The starting design is a 120-residue nanobody against a bacterial molybdopterin synthase sulfur carrier subunit. All structures and binding outcomes here are computed predictions, untested by experiment.

Target sequence: MDKTVHLQYFAILREQRGADRETLTTQAATLRDLYDALAREHGFTLTAAQVRPAVNEAVADWDRAIEDGDRIVFLPPVAGG

Starting design: EVQLVESGGGLVQAGGSLRLSCAASGFTFGIILETWYRQAPGKEREWVAAIDFEGDTYYADSVKGRFTISRDNSKNTVYLQMNSLKPEDTAVYYCNVVVQDRNNDYEFYWGQGTQVTVSS

Numbering is sequential along each chain, and residues belong to the binder unless marked as the target's. In CDR1, Ile32 meets target Val78 and Leu33 meets target Phe10. CDR2 covers the target's Phe10–Ala11 loop, while CDR3 lies across target Arg52, Leu75 and Glu57–Val59. Framework residues Arg45 and Asp61 form salt bridges with target Glu57 and Arg21, respectively. This design is the first lead.

## Mutant 1

If Tyr58 to Arg, Asp105 to Gly and Tyr106 to Ser are made, predicted binding is far poorer. Tyr58 had rested on target Phe10, Arg14 and Asp20, and Tyr106 on target Arg52 and Leu75. Losing both rings may be responsible, but the mutant cannot be placed reliably.

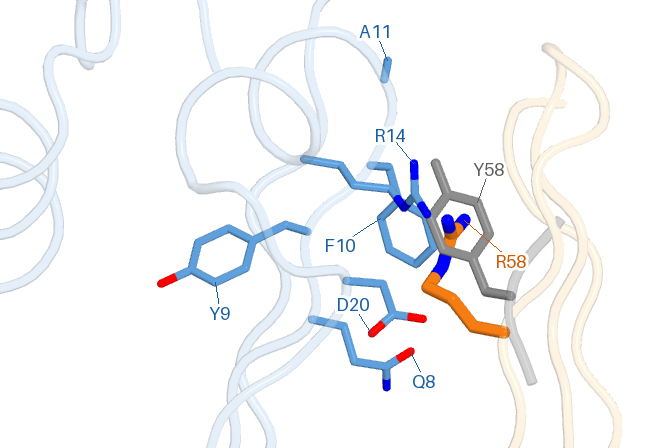
Tyr58 to Arg near target Phe10, Arg14 and Asp20, with the old side chain gray, the new one orange and target residues blue. The close-ups each come from a single predicted structure, whose polar contacts are dashed; the text goes by what most predictions agree on, which may be fewer bonds.

## Mutant 2

Together, Ile31 to Tyr, Phe53 to Leu and Val98 to Ile push predicted binding sharply downward. Phe53 had covered target Ala11 and Val78, which leucine may do less well. With no dependable model of the complex, the cause stays open.

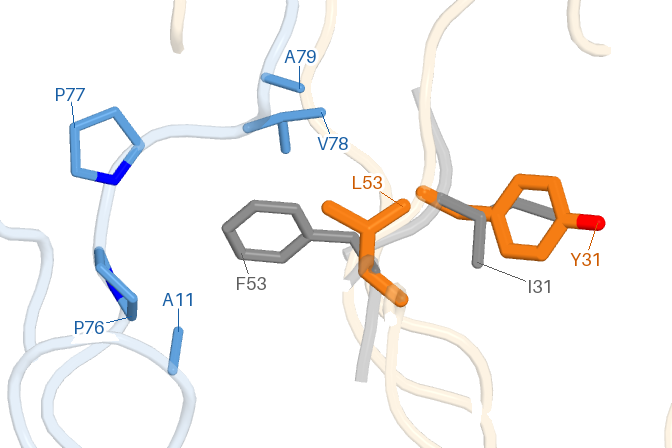
Phe53 to Leu and Ile31 to Tyr near target Ala11 and Val78.

## Mutant 3

Against the current lead, Gly30 to Pro, Ile32 to Phe and Phe108 to Tyr win on predicted binding, and all are carried forward. Pro30 gains contact with target Val78. Phe32 extends beyond that residue to target Phe10, Leu75 and Pro76, plausibly filling a hydrophobic patch. Tyr108 keeps its predecessor's partners, and Asp52 loses a hydrogen bond to target Ala11.

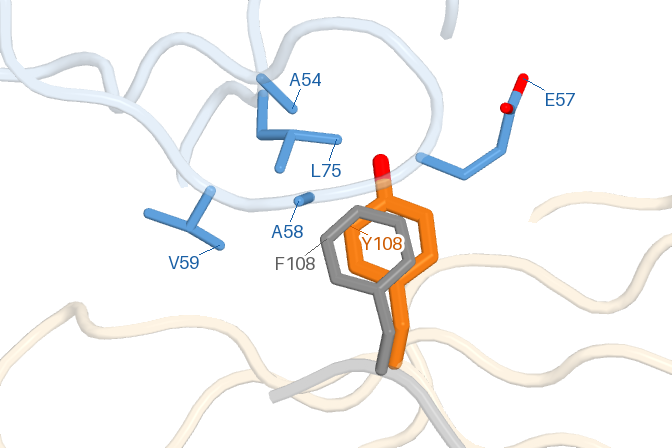
Phe108 to Tyr near target Ala54, Glu57, Ala58 and Val59.

## Mutant 4

For Tyr108 to Arg, the predicted verdict is a severely impaired binder. Arginine hydrogen-bonds to the backbone of target Glu57 but gives up target Ala54, Ala58 and Val59. Despite the nearby acid, this surface appears to prefer a broad ring to a positive charge.

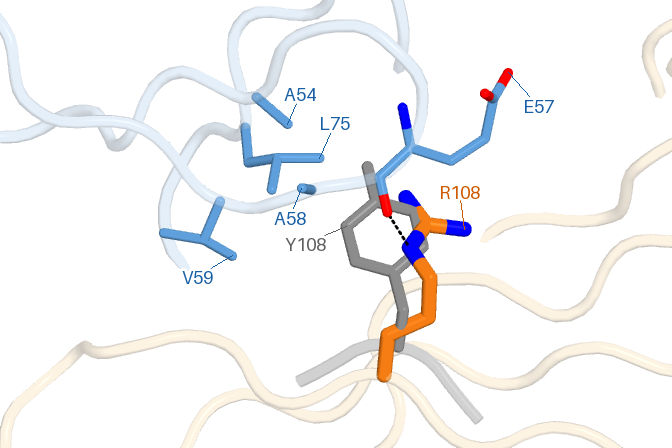
Tyr108 to Arg near target Ala54, Glu57, Ala58 and Val59.

## Mutant 5

When Phe32 to Leu, Glu54 to Leu and Asp105 to Met are applied, binding is expected to weaken greatly. Leu32 misses target Phe10 and Pro76, and Met105 forfeits a salt bridge with target Arg52. These losses seem to outweigh any relief from removing Glu54's negative charge beside target Glu15.

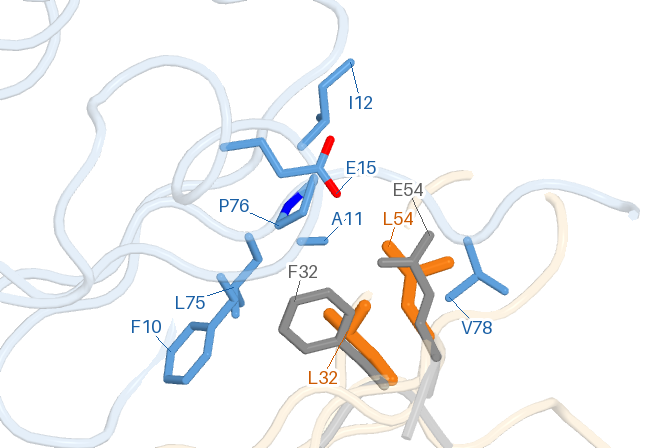
Phe32 to Leu and Glu54 to Leu near target Phe10, Glu15 and Leu75.

## Mutant 6

If Leu33 to Arg and Tyr59 to Asn are made, predicted binding is poorer. Asn59 retains the backbone hydrogen bond to target Arg21. Arg33 still meets target Phe10, but its charge may suit that nonpolar ring poorly. Pro30 also loses target Val78.

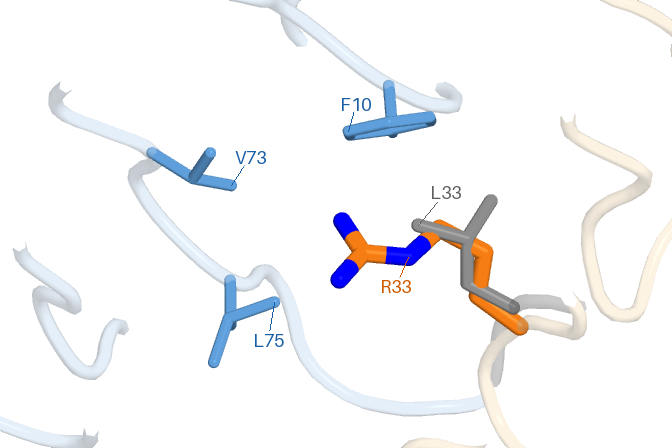
Leu33 to Arg near target Phe10, Val73 and Leu75.

## Mutant 7

Val98 to Ile and Val99 to Ala push predicted binding upward, and both enter the lead. Val98 had only grazed target Leu75, whereas isoleucine, one carbon larger, settles against it. Position 99 makes no lasting contact either way, though an indirect contribution remains possible.

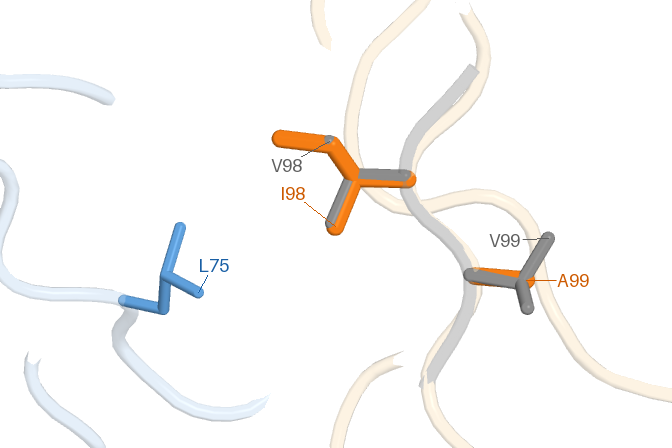
Val98 to Ile and Val99 to Ala with target Leu75.

## Mutant 8

Against the current lead, Asn104 to Gly wins on predicted binding and is kept. Asparagine had merely brushed target Ala49, Gln50, Arg52 and Pro77, and glycine has no regular partner. Tyr106 gains a hydrogen bond to the backbone of target Val78 as Gln100 lets go of that residue, suggesting that glycine allows CDR3 to resettle.

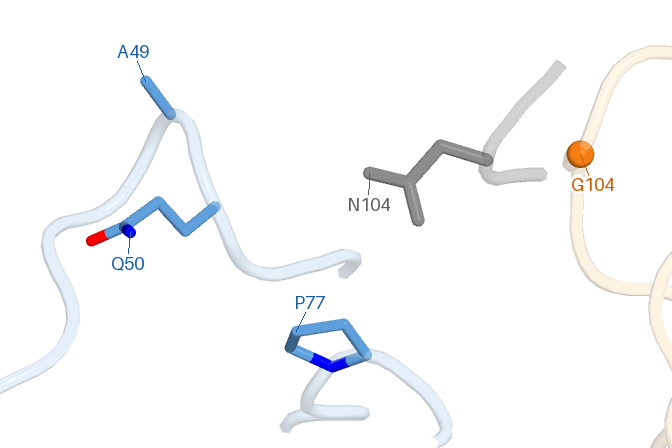
Asn104 to Gly near target Ala49, Gln50 and Pro77.

## Mutant 9

For Pro30 to Trp, Leu33 to Ser and Tyr58 to Glu, the prediction is a greatly impaired binder. No trustworthy binding arrangement emerges. Leu33 and Tyr58 had both touched target Phe10, so their polar replacements may leave that ring poorly covered.

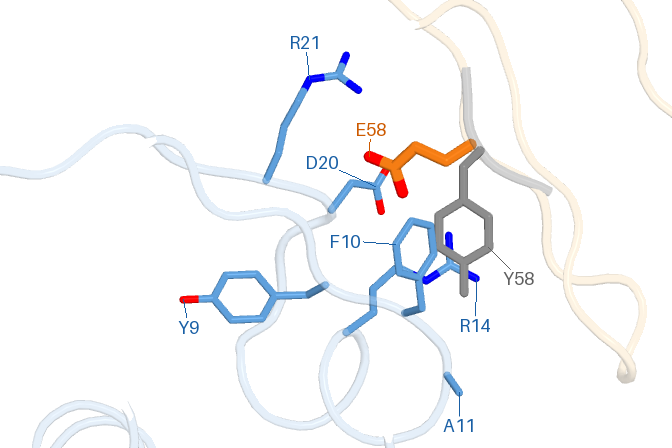
Tyr58 to Glu, overlaid on the earlier design's pose, near target Phe10, Arg14 and Asp20.

## Mutant 10

When Asp52 to Pro, Phe53 to Tyr and Ile98 to Leu are applied, modelled binding weakens sharply. Pro52 gains target Phe10, and Leu98 retains target Leu75. Tyr53 hydrogen-bonds to the backbone of target Pro77 but leaves target Ala11 and Ala79. Target Val78 loses both its Pro30 contact and its Tyr106 hydrogen bond, so the new contacts may come at the expense of better ones.

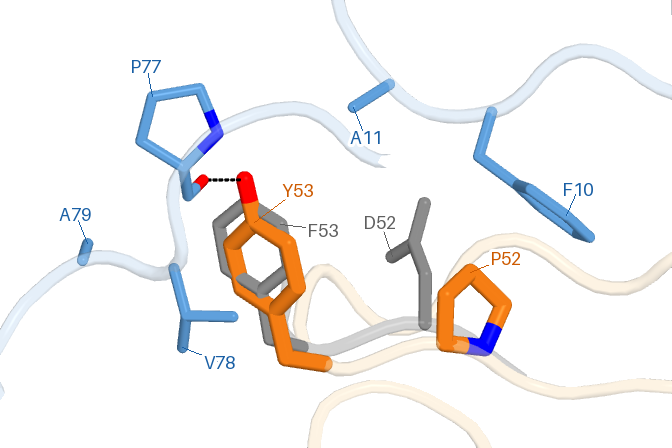
Phe53 to Tyr and Asp52 to Pro near target Phe10, Ala11 and Pro77.

## Mutant 11

If Pro30 to Tyr and Phe32 to Tyr are made, binding is expected to be far poorer. Tyr30 loses target Val78. Tyr32 hydrogen-bonds to the backbone of target Pro76 but leaves target Phe10, perhaps because its hydroxyl shifts the ring. Tyr59 and Asp61 also release target Arg21.

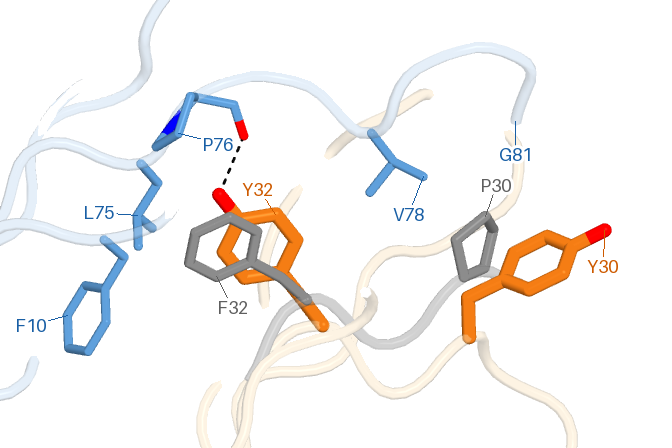
Phe32 to Tyr and Pro30 to Tyr near target Phe10, Pro76 and Val78.

## Mutant 12

Tyr106 to Val and Tyr108 to Ala drive predicted binding steeply downward. The two tyrosines had spanned target Arg52, Leu75, Val78, Ala54 and Glu57–Val59. Small side chains probably cannot cover this area, although the mutant's placement is too uncertain to show it.

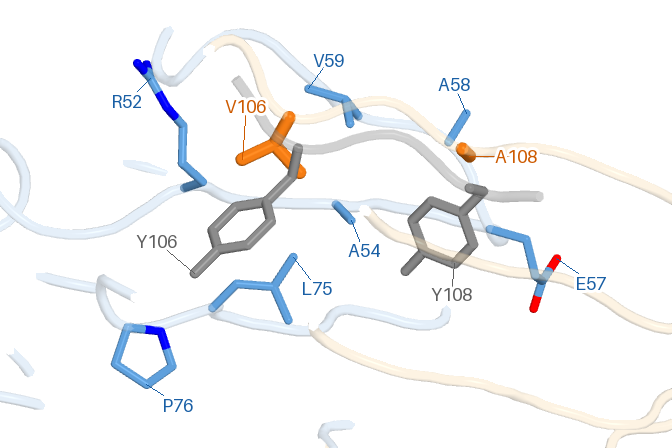
Tyr106 to Val and Tyr108 to Ala near target Arg52, Val59 and Leu75.

## Mutant 13

Against the current lead, Phe32 to Ile loses heavily on predicted binding. Restoring the original residue keeps target Val78 but drops target Phe10, Leu75 and Pro76, and Tyr106 loses its hydrogen bond to target Val78. This single change isolates the value of Phe32, whose reach apparently matters beyond hydrophobicity alone.

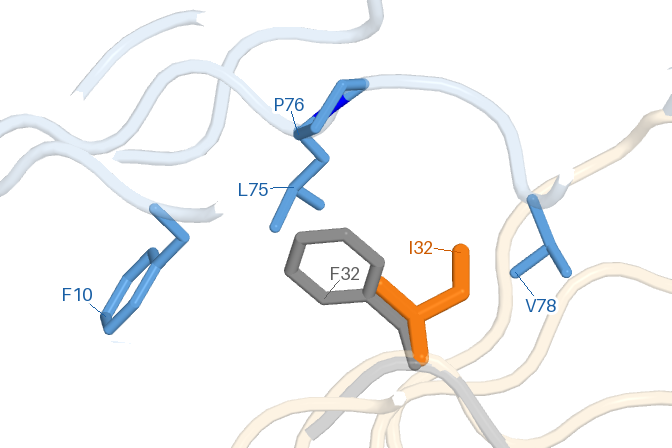
Phe32 to Ile near target Phe10, Leu75, Pro76 and Val78.

## Mutant 14

For Phe32 to Gln, Tyr58 to Phe and Tyr59 to Asp, the computed verdict is a much impaired binder. Its contacts cannot be assigned with confidence. Glutamine brings a polar group to a hydrophobic site, and Phe58 lacks the hydroxyl that presumably bonded to the backbone of target Ala11. Either could contribute.

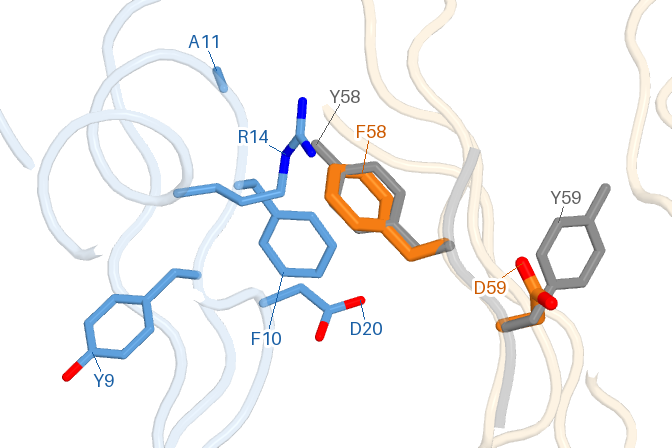
Tyr58 to Phe and Tyr59 to Asp near target Phe10, Ala11 and Arg14.

## Mutant 15

When Tyr58 to Leu, Tyr59 to Phe and Tyr106 to Ser are applied, binding is expected to weaken drastically. The model finds no convincing fit. Tyr58 and Tyr106 had each combined ring packing with hydrogen bonding to the target backbone, which their replacements are unlikely to reproduce.

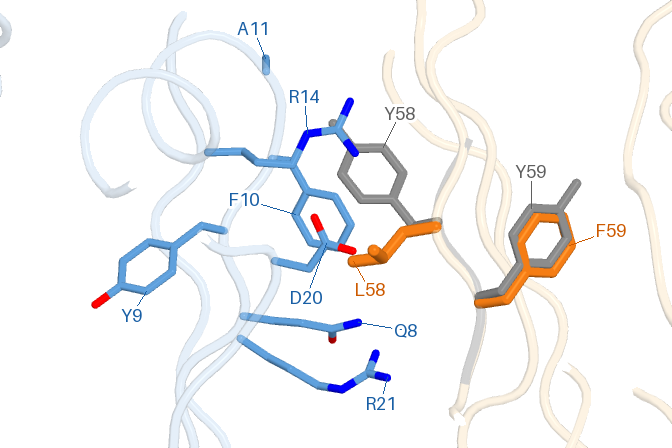
Tyr58 to Leu and Tyr59 to Phe, overlaid on the earlier design's pose, near target Phe10, Ala11 and Arg21.

## Mutant 16

If Ala50 to Met is made, predicted binding is poorer. Alanine had scarcely reached target Phe10, while methionine presses against it and target Gln8. The added bulk may disturb neighbours: despite some new contacts, Trp47 loses target Gln8, Tyr58 its hydrogen bond to target Ala11, and Asp61 its salt bridge with target Arg21.

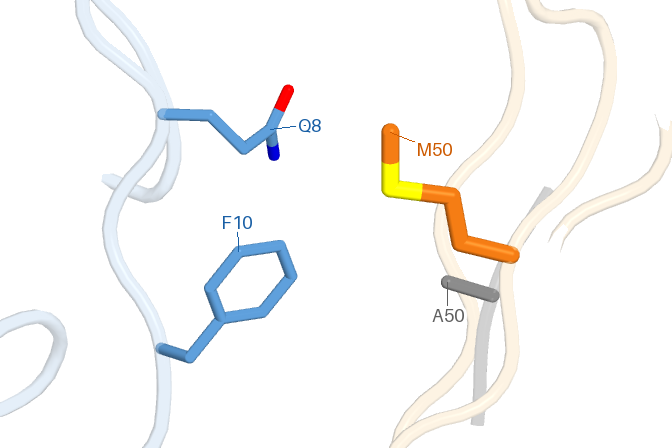
Ala50 to Met near target Gln8 and Phe10.

## Mutant 17

Phe53 to Tyr, Tyr106 to Val and Tyr108 to Ile push predicted binding far downward. Tyr53 loses target Ala79, Val106 lacks the hydrogen bonds to target Pro76 and Val78, and Ile108 misses target Ala54 and Glu57. Gln100 regains target Val78, apparently without compensating.

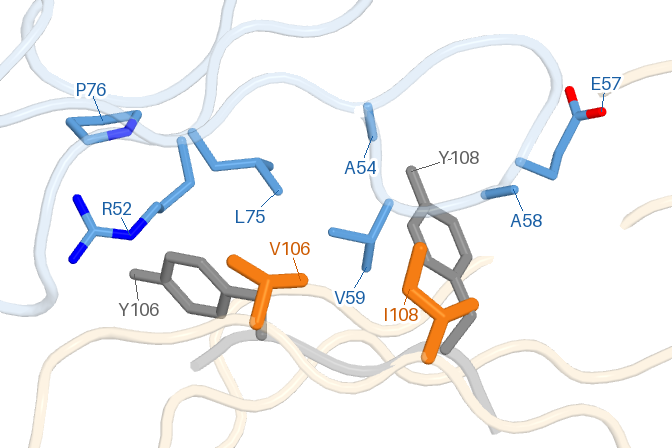
Tyr106 to Val and Tyr108 to Ile near target Arg52, Glu57, Val59 and Leu75.

## Final design

The best design is mutant 8, predicted to bind far better than the start, with a confidently modelled interface. It carries Gly30 to Pro, Ile32 to Phe, Val98 to Ile, Val99 to Ala, Asn104 to Gly and Phe108 to Tyr.

Final sequence: EVQLVESGGGLVQAGGSLRLSCAASGFTFPIFLETWYRQAPGKEREWVAAIDFEGDTYYADSVKGRFTISRDNSKNTVYLQMNSLKPEDTAVYYCNVIAQDRNGDYEYYWGQGTQVTVSS

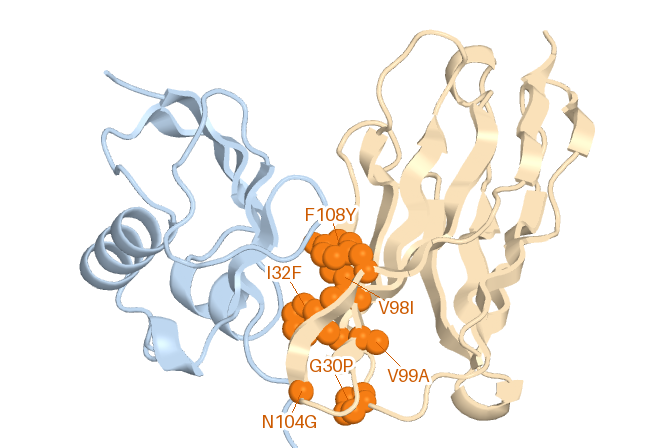
The final complex, with the target pale blue, the binder pale orange and side chains that differ from the start as orange spheres.

## What the target wants

The predictions favor close nonpolar cover of target Phe10, Leu75, Pro76 and Val78. Phe32 is central, accompanied by Pro30, Leu33, Phe53 and Ile98, whose separate contributions are untested. Position 108 appears to need an aromatic ring over target Ala54 and Glu57–Val59. Tyrosines at 58 and 106 offer both packing and hydrogen bonds to the target backbone, though the evidence comes from combined changes. Glycine is favored at 104, probably through loop shape.

The predictions argue against shrinking these aromatic side chains, placing arginine at 108 or methionine at 50, and, less certainly, putting charges against target Phe10. An added hydrogen bond or contact is no assurance of better predicted binding when established packing is lost in exchange.